# A minibinder against a mycobacterial alpha/beta hydrolase

The target is an alpha/beta hydrolase fold family protein from Mycobacterium, and the sequence shown may be just one domain of it.

Target: MNTVNSKPRTVTFSGAGGITLVADEWNRGLAASADRPTVLMLHGGGQNRFSWKNTGQILADKGFHVVALDSRGHGDSDRAPDADYAVETLTSDVMHVLDAIGRPVIVIGASMGGLTGILVAHRPARKR

The site is a largely hydrophobic surface of strands and helices, with charged residues along its rim. The binder, 64 residues long, pairs its first strand with a target strand and lays a helix alongside.

Starting binder: MIILSVIPLDPDNEVLALELIDKKGKITPIDTSKKIKSKKKLSKKLKKNIKEITKELIKEIKKQ

Folding the sequences together gives this model.
Amino acid sequence: MNTVNSKPRTVTFSGAGGITLVADEWNRGLAASADRPTVLMLHGGGQNRFSWKNTGQILADKGFHVVALDSRGHGDSDRAPDADYAVETLTSDVMHVLDAIGRPVIVIGASMGGLTGILVAHRPARKR
Amino acid sequence: MIILSVIPLDPDNEVLALELIDKKGKITPIDTSKKIKSKKKLSKKLKKNIKEITKELIKEIKKQ
């Protein structure tokens, strides 16, 4: 079987307020489907995307499209202007990322990332 | 503590699955919507994939 499981690629997304968010992406080009959604991984407070490096690689090796995101002010992502780390702003960042990578998505979050994932899951899609 | 949320293609603000995974690896399904009258359950393939992902999350939790 010809697998395309390679090392992740570092990619960027625009976040709320136009900041740059950095992520690692495995298996770019795999189409998400209702049965096999893209996996978006959100670290906890004080951590970064490397908290998910091993798990992300394992899931990618199992054939998932995986994205592990550095939240604003963490890892290689931009710092929050005016120290805006409100959970609503973190949620908006993730909504920007979802719009860029497409749905359906499984969001996996630890601690802070878990709360963000819950809030993202309960937000209605907006036409704009 | 790890939370897994499934966000569907449908923008109707519906959460298909929500699981809380504690530091002992115990899974607590969280039903956040009593309005979901599912005549259609999650597909077998999606359930299998969620279970596989959850298994890897539990392994990661236990390493810490």
């Amino acid at each position: 079987m010809n697998t395309v499981n390679s090392k992740p690629r570092t990619v960027t997304f625009s976040g709320a307020g136009g900041i740059t968010l950095v992520a690692d992406e495995w298996n770019r080009g795999l189409a998400a489907s209702a049965d096999r959604p893209t996996v978006l991984m959100l670290h906890g407070g004080g951590q970064n995307r490397f908290s998910w490096k091993n798990t992300g690689q394992i899931l990618a090796d199992k054939g998932f499209h995986v994205v592990a995101l550095d939240s604003r002010g963490h890892g290689d992502s931009d710092r929050a202007p005016d120290a805006d780390y409100a959970v609503e702003t973190l949620t908006s960042d993730v909504m920007h990322v979802l719009d860029a990578i497409g749905r359906p998505v499984i969001v996996i979050g630890a601690s802070m990332g878990g709360l963000t994932g819950i809030l993202v899951a309960h937000r209605p899609a907006r036409k704009r | 503590m790890i939370i897994l949320s499934v966000i569907p293609l449908d923008p109707d603000n519906e959460v298909l699955a929500l699981e809380l995974i504690d530091k002992k690896g115990k899974i607590t399904p969280i039903d956040t919507s009593k309005k979901i009258k599912s005549k259609k359950k999650l597909s077998k393939k999606l359930k299998k994939n969620i279970k596989e992902i959850t298994k890897e999350l539990i392994k990661e939790i236990k390493k810490q």

All structures and outcomes here come from computation, and none has been measured in an experiment.

## The binder's helix and the rim

The first variant is Glu56→Asp in the binder's helix, where the glutamate lies against the target's Ile58, Leu59 and Lys62 and forms a salt bridge with that lysine. The prediction is essentially unchanged, so the starting design remains the running best. Aspartate loses Leu59 but keeps the bridge, suggesting that a shorter acid can do the job.

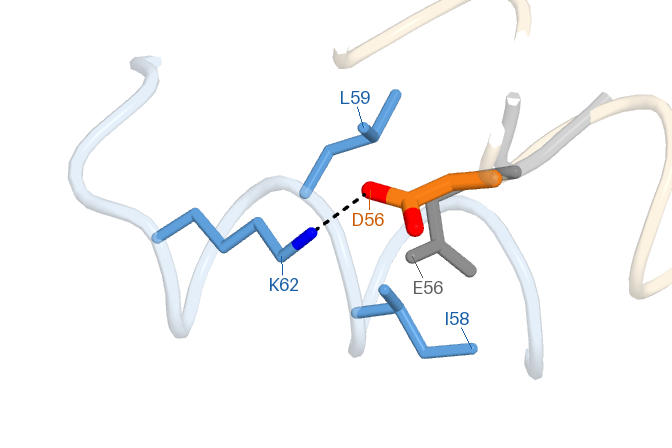
Glu56→Asp beside the target's Ile58, Leu59 and Lys62, with the old side chain gray, the new one orange and target residues blue. In every panel, a dashed line is a polar contact in that particular model; some don't hold up in repeat predictions, and the text doesn't count them.

Leu46→Ala changes a helix residue that rests on the target's loop at Asp35 and Pro37. This variant comes out behind in the prediction. No reliable pose emerges, but a methyl group plausibly covers too little of the proline's nonpolar ring.

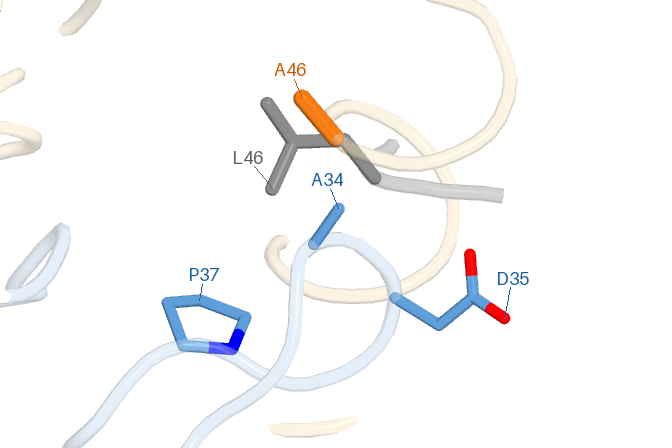
Leu46→Ala near the target's Ala34, Asp35 and Pro37.

The next variant combines Ile7→Gly, Lys45→Arg, Leu46→Phe and Glu56→Gln. The binder's Ile7 touches the target's Arg103 and pairs with the backbone of Val105, Lys45 leans on Asp35, and Leu46 and Glu56 sit as described. Together the swaps are predicted to destabilize the complex greatly. The binder cannot be placed with confidence; a flexible glycine in the strand and the lost helix charge are both suspects.

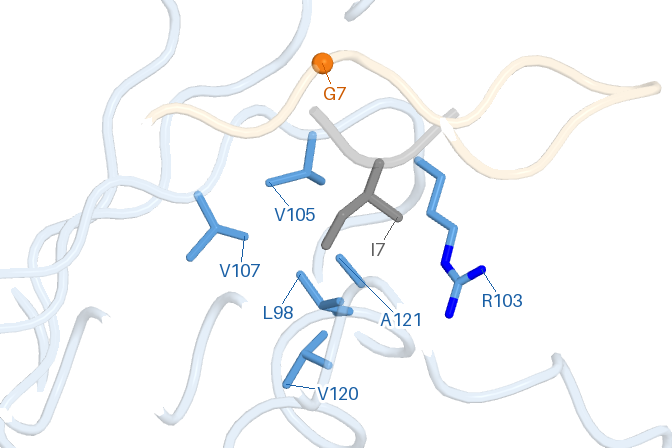
Ile7→Gly, laid onto the earlier pose, near the target's Arg103, Val105 and Val107.

Glu56→His returns to the binder's partner for target Lys62, and the design falls behind in the prediction. Histidine still touches Ile58 and Leu59 but makes no salt bridge. Since aspartate is tolerated, negative charge seems to matter more here than length.

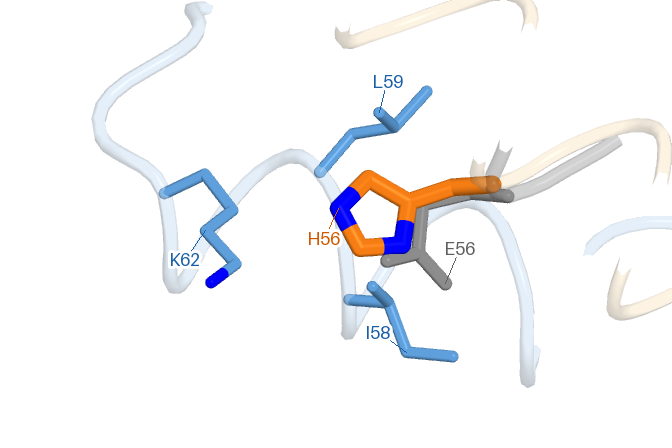
Glu56→His with the target's Ile58, Leu59 and Lys62.

Ile53→Val trims a helix residue lying against the target's Leu59 and Phe64. The two designs come out about level, and the running best stays. Valine keeps both contacts and adds Ile106 and Ile108, while the binder's Val6 loses Ile106. Either branched side chain appears to suit this greasy patch.

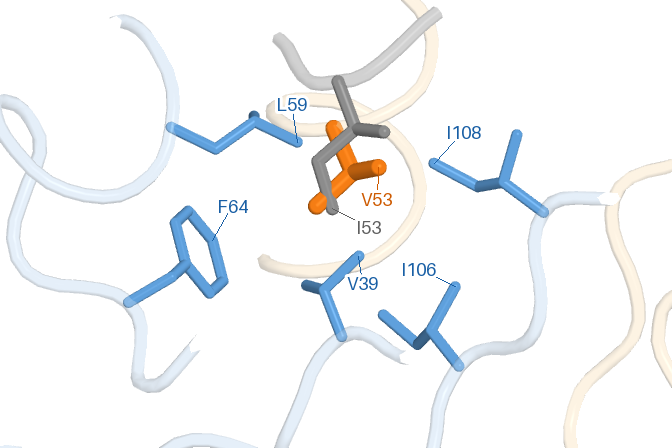
Ile53→Val among the target's Val39, Leu59, Phe64, Ile106 and Ile108.

Leu46→Arg puts a charge on the binder residue covering the target's Asp35 and Pro37. The predicted destabilization is large, and no dependable pose is found. Despite the nearby aspartate, this result and the alanine one suggest that the spot needs a nonpolar side chain of moderate size.

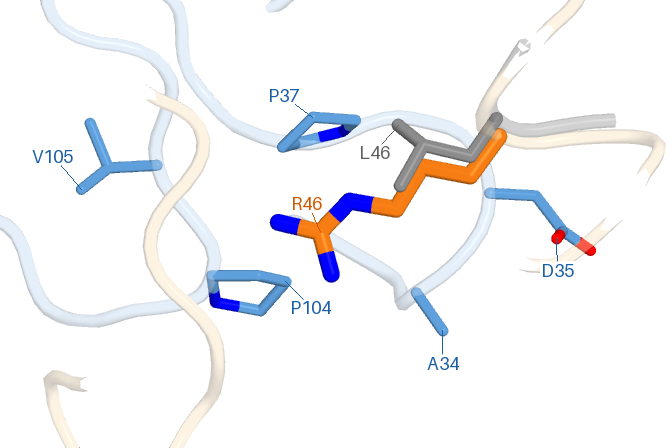
Leu46→Arg near the target's Asp35, Pro37, Pro104 and Val105.

Farther along the helix, Glu60→Trp replaces a residue that only grazes the target's Thr55. The variant comes out far behind, with its placement uncertain. So faint an original contact does not explain the loss, though the bulky ring may be hard to accommodate.

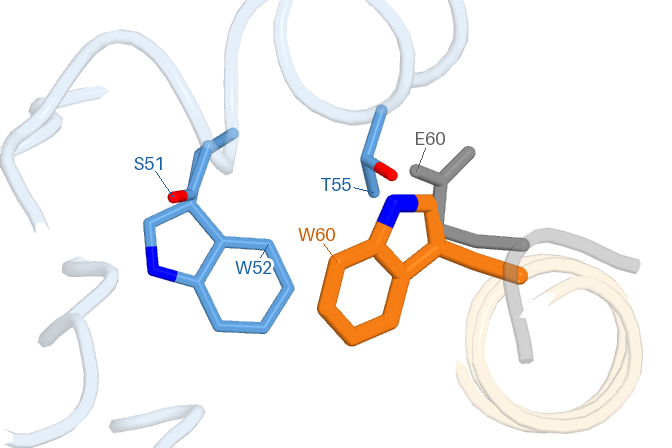
Glu60→Trp beside the target's Ser51, Trp52 and Thr55.

## The paired strand and its flanking loops

Ser5→Phe alters a binder residue whose backbone hydrogen-bonds with that of the target's Val107. The prediction hardly moves, and serine stays. Phenylalanine preserves the bond and adds packing on Val107, Gly117 and Ala121, a reminder that extra contact need not improve a design.

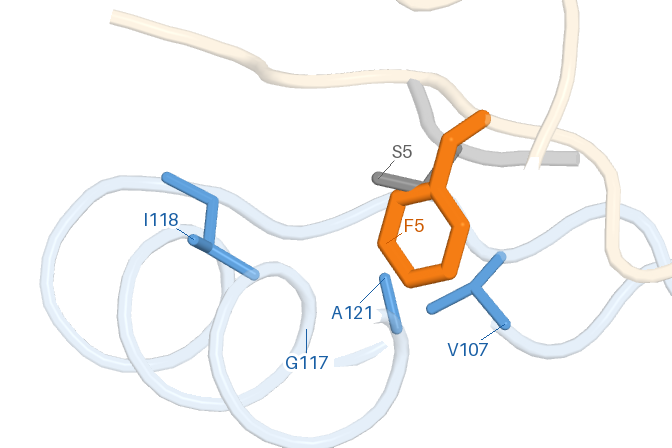
Ser5→Phe with the target's Val107, Gly117, Ile118 and Ala121.

Ile3→Ser, Leu4→Ala, Ser5→Gln and Ser43→Arg come as a group. The binder's Ile3 pairs with the target's Gly109 and touches Gly114 and Ile118, Leu4 lies on Ile106 and Ile108, Ser5 pairs with Val107, and Ser43 hydrogen-bonds to Asp35. The group is predicted to be strongly destabilizing. No trustworthy pose results; stripping hydrophobic side chains from the strand and the loop before it is a plausible cause, though no swap is isolated.

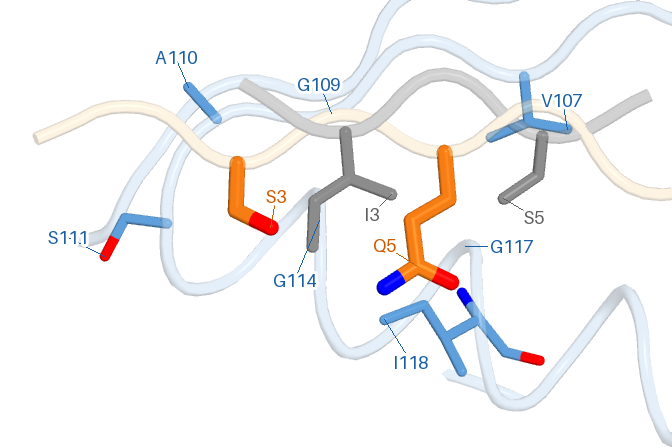
Ser5→Gln and Ile3→Ser, laid onto the earlier pose, near the target's Val107, Gly109, Gly114 and Ile118.

Another variant joins Leu4→Ile, Pro11→Lys, Val15→Pro and Asn49→Asp. Leu4 covers the target's Ile106 and Ile108, loop residue Pro11 brushes Ala125, and loop residue Val15 rests on Ala121. In the helix, Asn49 touches Phe64 and hydrogen-bonds to the backbone of Asp35. This design comes out far ahead in the prediction and becomes the running best, carrying all four swaps forward.

Asp49 now forms a salt bridge with the target's Arg36 and lies against Pro37 and Phe64. Pro15 keeps Ala121, Ile4 only skims Trp52, Ile108 and Gly109, and Lys11 has no stable partner. The pose also shifts, with the strand pairing sliding by two residues: binder positions 3, 5 and 7 now bond to the target's Ser111, Gly109 and Val107. The new bridge and register may both help, but no single swap can take the credit.

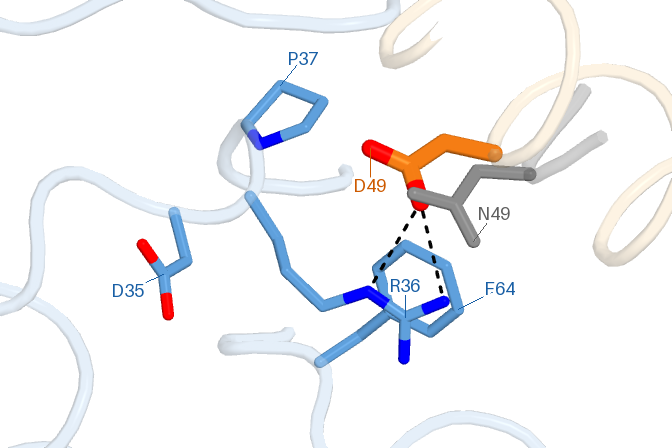
Asn49→Asp with the target's Asp35, Arg36, Pro37 and Phe64.

Asn13→Leu changes a binder loop residue that now touches the target's Leu98. It makes no real difference to the prediction and is not kept. Leucine meets the same partner, so greater hydrophobicity alone seems to buy little here.

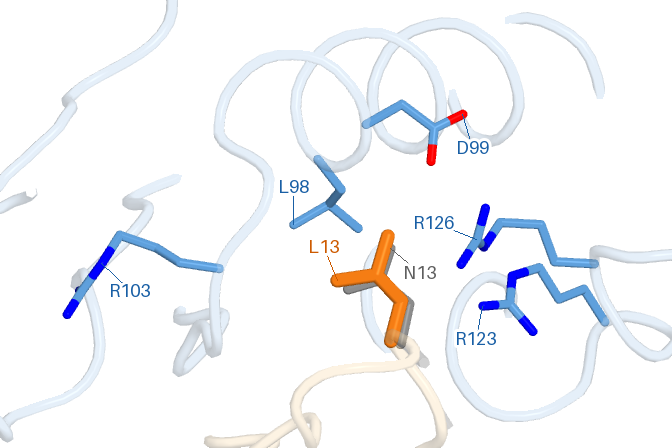
Asn13→Leu near the target's Leu98, Asp99, Arg103 and Arg123.

Ile3→Phe comes just before the strand, where isoleucine holds the target's Ser111 only through a backbone hydrogen bond. The swap is predicted to stabilize the complex and joins the running best. Phenylalanine keeps the bond and packs on Ser111 and Gly114, while the binder's Ile7 gains Ala121. Glycine has no side chain, which probably lets a flat ring settle close against the target's helix.

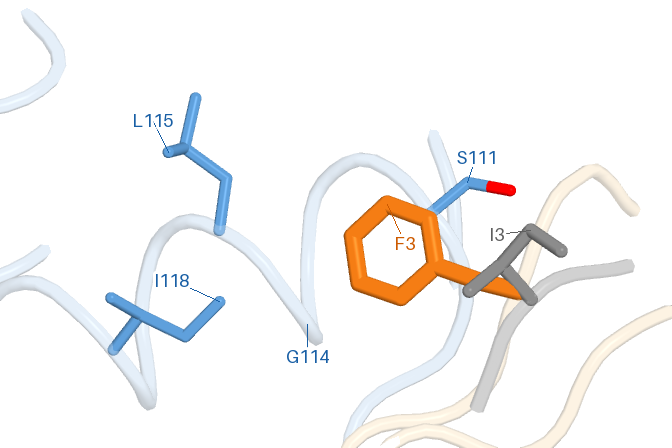
Ile3→Phe with the target's Ser111, Gly114, Leu115 and Ile118.

Phe3→Trp is tried with the loop swaps Asp12→Phe, Pro15→Gly and Leu18→Phe. Phe3 sits as just described, Asp12 has no lasting contact, Pro15 touches the target's Ala121, and Leu18 touches Ile118. The variant falls far behind in the prediction. Phe12 and Gly15 make backbone hydrogen bonds to Arg123 and Ala121, respectively, and Phe18 keeps Ile118, but Trp3 loses the packing on Ser111 and Gly114. An oversized ring or a looser loop could be responsible.

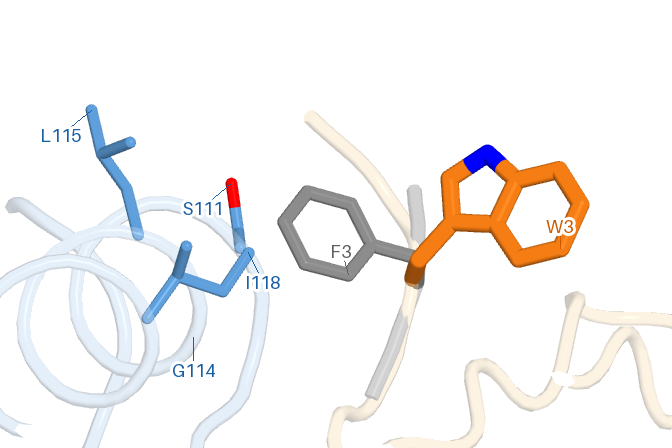
Phe3→Trp with the target's Ser111, Gly114, Leu115 and Ile118.

## Across strand and helix

Ile2→Thr, Asn13→Ile, Asp49→Glu and Glu60→Arg span the binder. Ile2's backbone bonds to the target's Ser111, Asn13 touches Leu98, Asp49 bridges to Arg36 while touching Pro37 and Phe64, and Glu60 lightly meets Asn54, Thr55 and Ile58. The set is predicted to destabilize the complex severely. Thr2 loses the hydrogen bond, Ile13 moves to Ala34, Glu49 keeps the bridge but loses Pro37, and Arg60 bonds to Thr55. Preserving the salt bridge is apparently not enough.

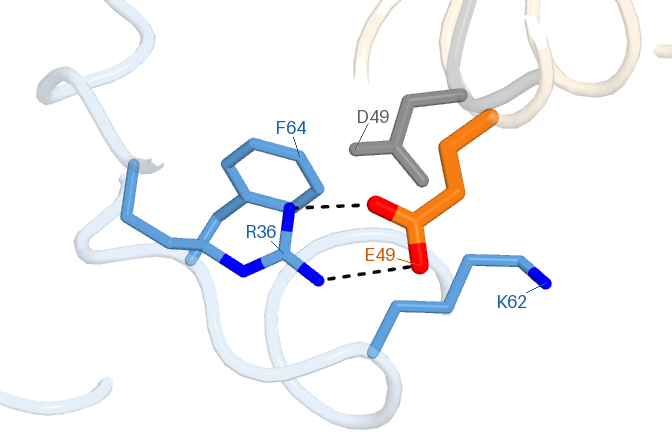
Asp49→Glu, with the old binder laid onto the new pose, beside the target's Arg36, Lys62 and Phe64.

Next come Ser5→Asn, Ile36→Tyr, Ile50→Leu and Glu60→Thr. Ser5 pairs with the target's Gly109 and both touches and hydrogen-bonds to Gly114. Loop residue Ile36 has no regular partner, Ile50 in the helix grazes Ile106, and Glu60 remains peripheral. This variant comes out behind. Asn5 adds Ile118, Tyr36 brushes Ala121, Leu50 packs on Ile106 and Thr60 bonds to Thr55. However, the binder's Phe3 loses Gly114 and Ile7 loses Ile118 and Ala121, which may outweigh those gains.

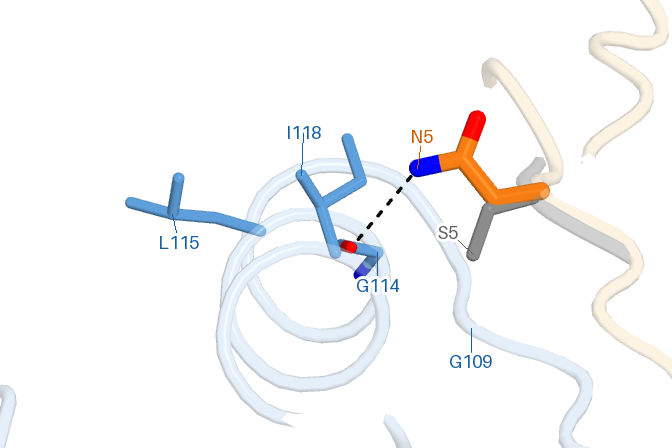
Ser5→Asn with the target's Gly109, Gly114, Leu115 and Ile118.

Phe3→Met, on its own, replaces the ring lying on the target's Ser111 and Gly114. The prediction puts it behind the running best. Methionine retains only the backbone bond, and the binder's Ser5 also loses its hold on Gly114. Of the residues tried in this pose, only phenylalanine packs here, suggesting that shape matters beyond hydrophobicity.

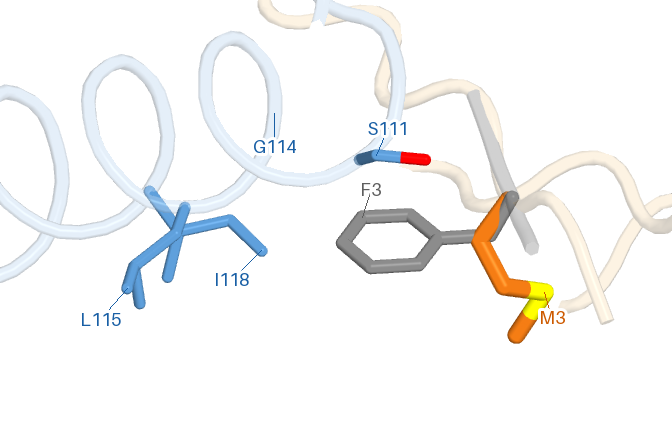
Phe3→Met with the target's Ser111, Gly114, Leu115 and Ile118.

Ile2→Leu, Pro8→Leu, Pro15→Tyr and Glu52→Trp are tested together. Ile2 bonds to the target's Ser111, Pro8 in the strand skims Val105 and Ile106, and Pro15 rests on Ala121. In the helix, Glu52 bridges to Arg36 and touches Lys62 and Phe64. The combination is predicted to destabilize the complex. Leu2 and Tyr15 keep their predecessors' contacts, Leu8 reaches Pro37, and the binder's Trp52 adds Ile58 and Leu59 but gives up the salt bridge. That loss may contribute, as may packing lost at binder Asn13, Leu18 and Leu46.

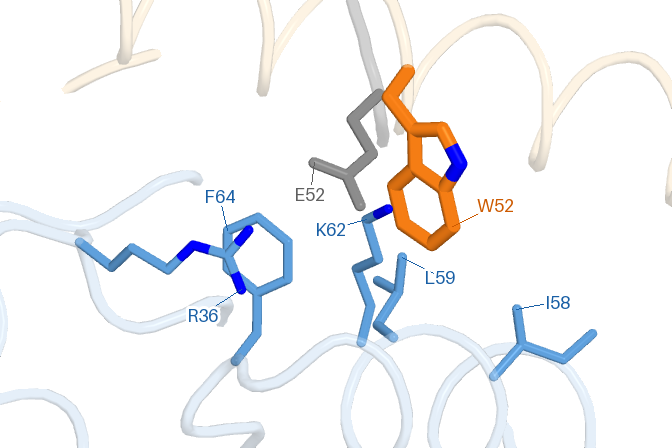
Glu52→Trp with the target's Arg36, Ile58, Leu59, Lys62 and Phe64.

Pro8→Gly, Pro15→Arg, Ile53→Met and Glu60→Asp make up another variant. The prolines and Glu60 sit as before, and Ile53 nestles against the target's Val39, Leu59 and Phe64. The design lands far behind in the prediction. Without a credible pose the cause is unclear, although replacing both prolines could loosen the binder's backbone.

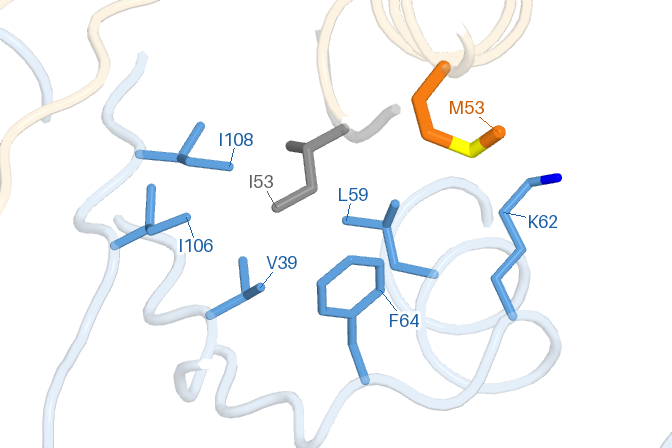
Ile53→Met, laid onto the earlier pose, among the target's Val39, Leu59, Phe64 and Ile106.

## What the target wants from a binder

The best design overall carries Ile3→Phe, Leu4→Ile, Pro11→Lys, Val15→Pro and Asn49→Asp. It comes out far ahead of the start, with a confidently predicted interface.

Final binder: MIFISVIPLDKDNEPLALELIDKKGKITPIDTSKKIKSKKKLSKKLKKDIKEITKELIKEIKKQ

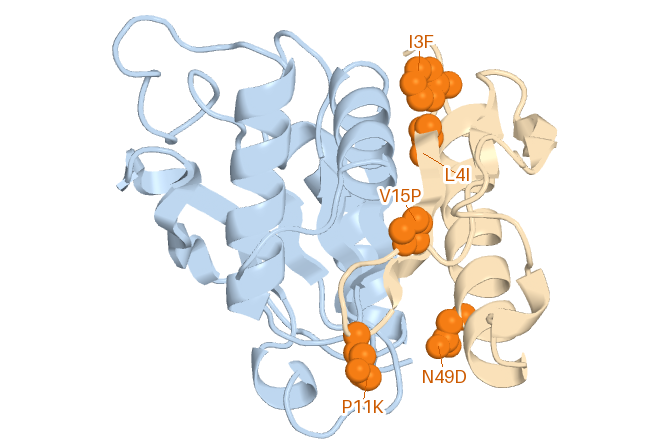
The whole final complex, with the target pale blue, the binder pale orange and side chains that differ from the start as orange spheres.

The predictions favor a binder whose backbone at positions 3, 5, 7 and 9 pairs with the target's Ser111, Gly109, Val107 and Val105. Phenylalanine suits position 3 better than isoleucine or methionine. In the best model, the binder's Ile4, Ile7 and Leu9 add hydrophobic packing, and its small Ser5 bonds to the target's Gly114.

On the binder's helix, they favor leucine at 46 against the target's Pro37, a branched hydrophobic residue at 53 against Leu59 and Phe64, and an acid at 56 for Lys62. Leu57 covers the target's Trp52 and Ile108, while Asp49 and Glu52 pair with Arg36, though these positions are never tested alone.

The predictions argue against alanine or arginine at binder position 46, histidine at 56 and tryptophan at 60. More tentatively, since the evidence comes from combined swaps, they discourage putting glycine in the strand or stripping away its hydrophobic side chains.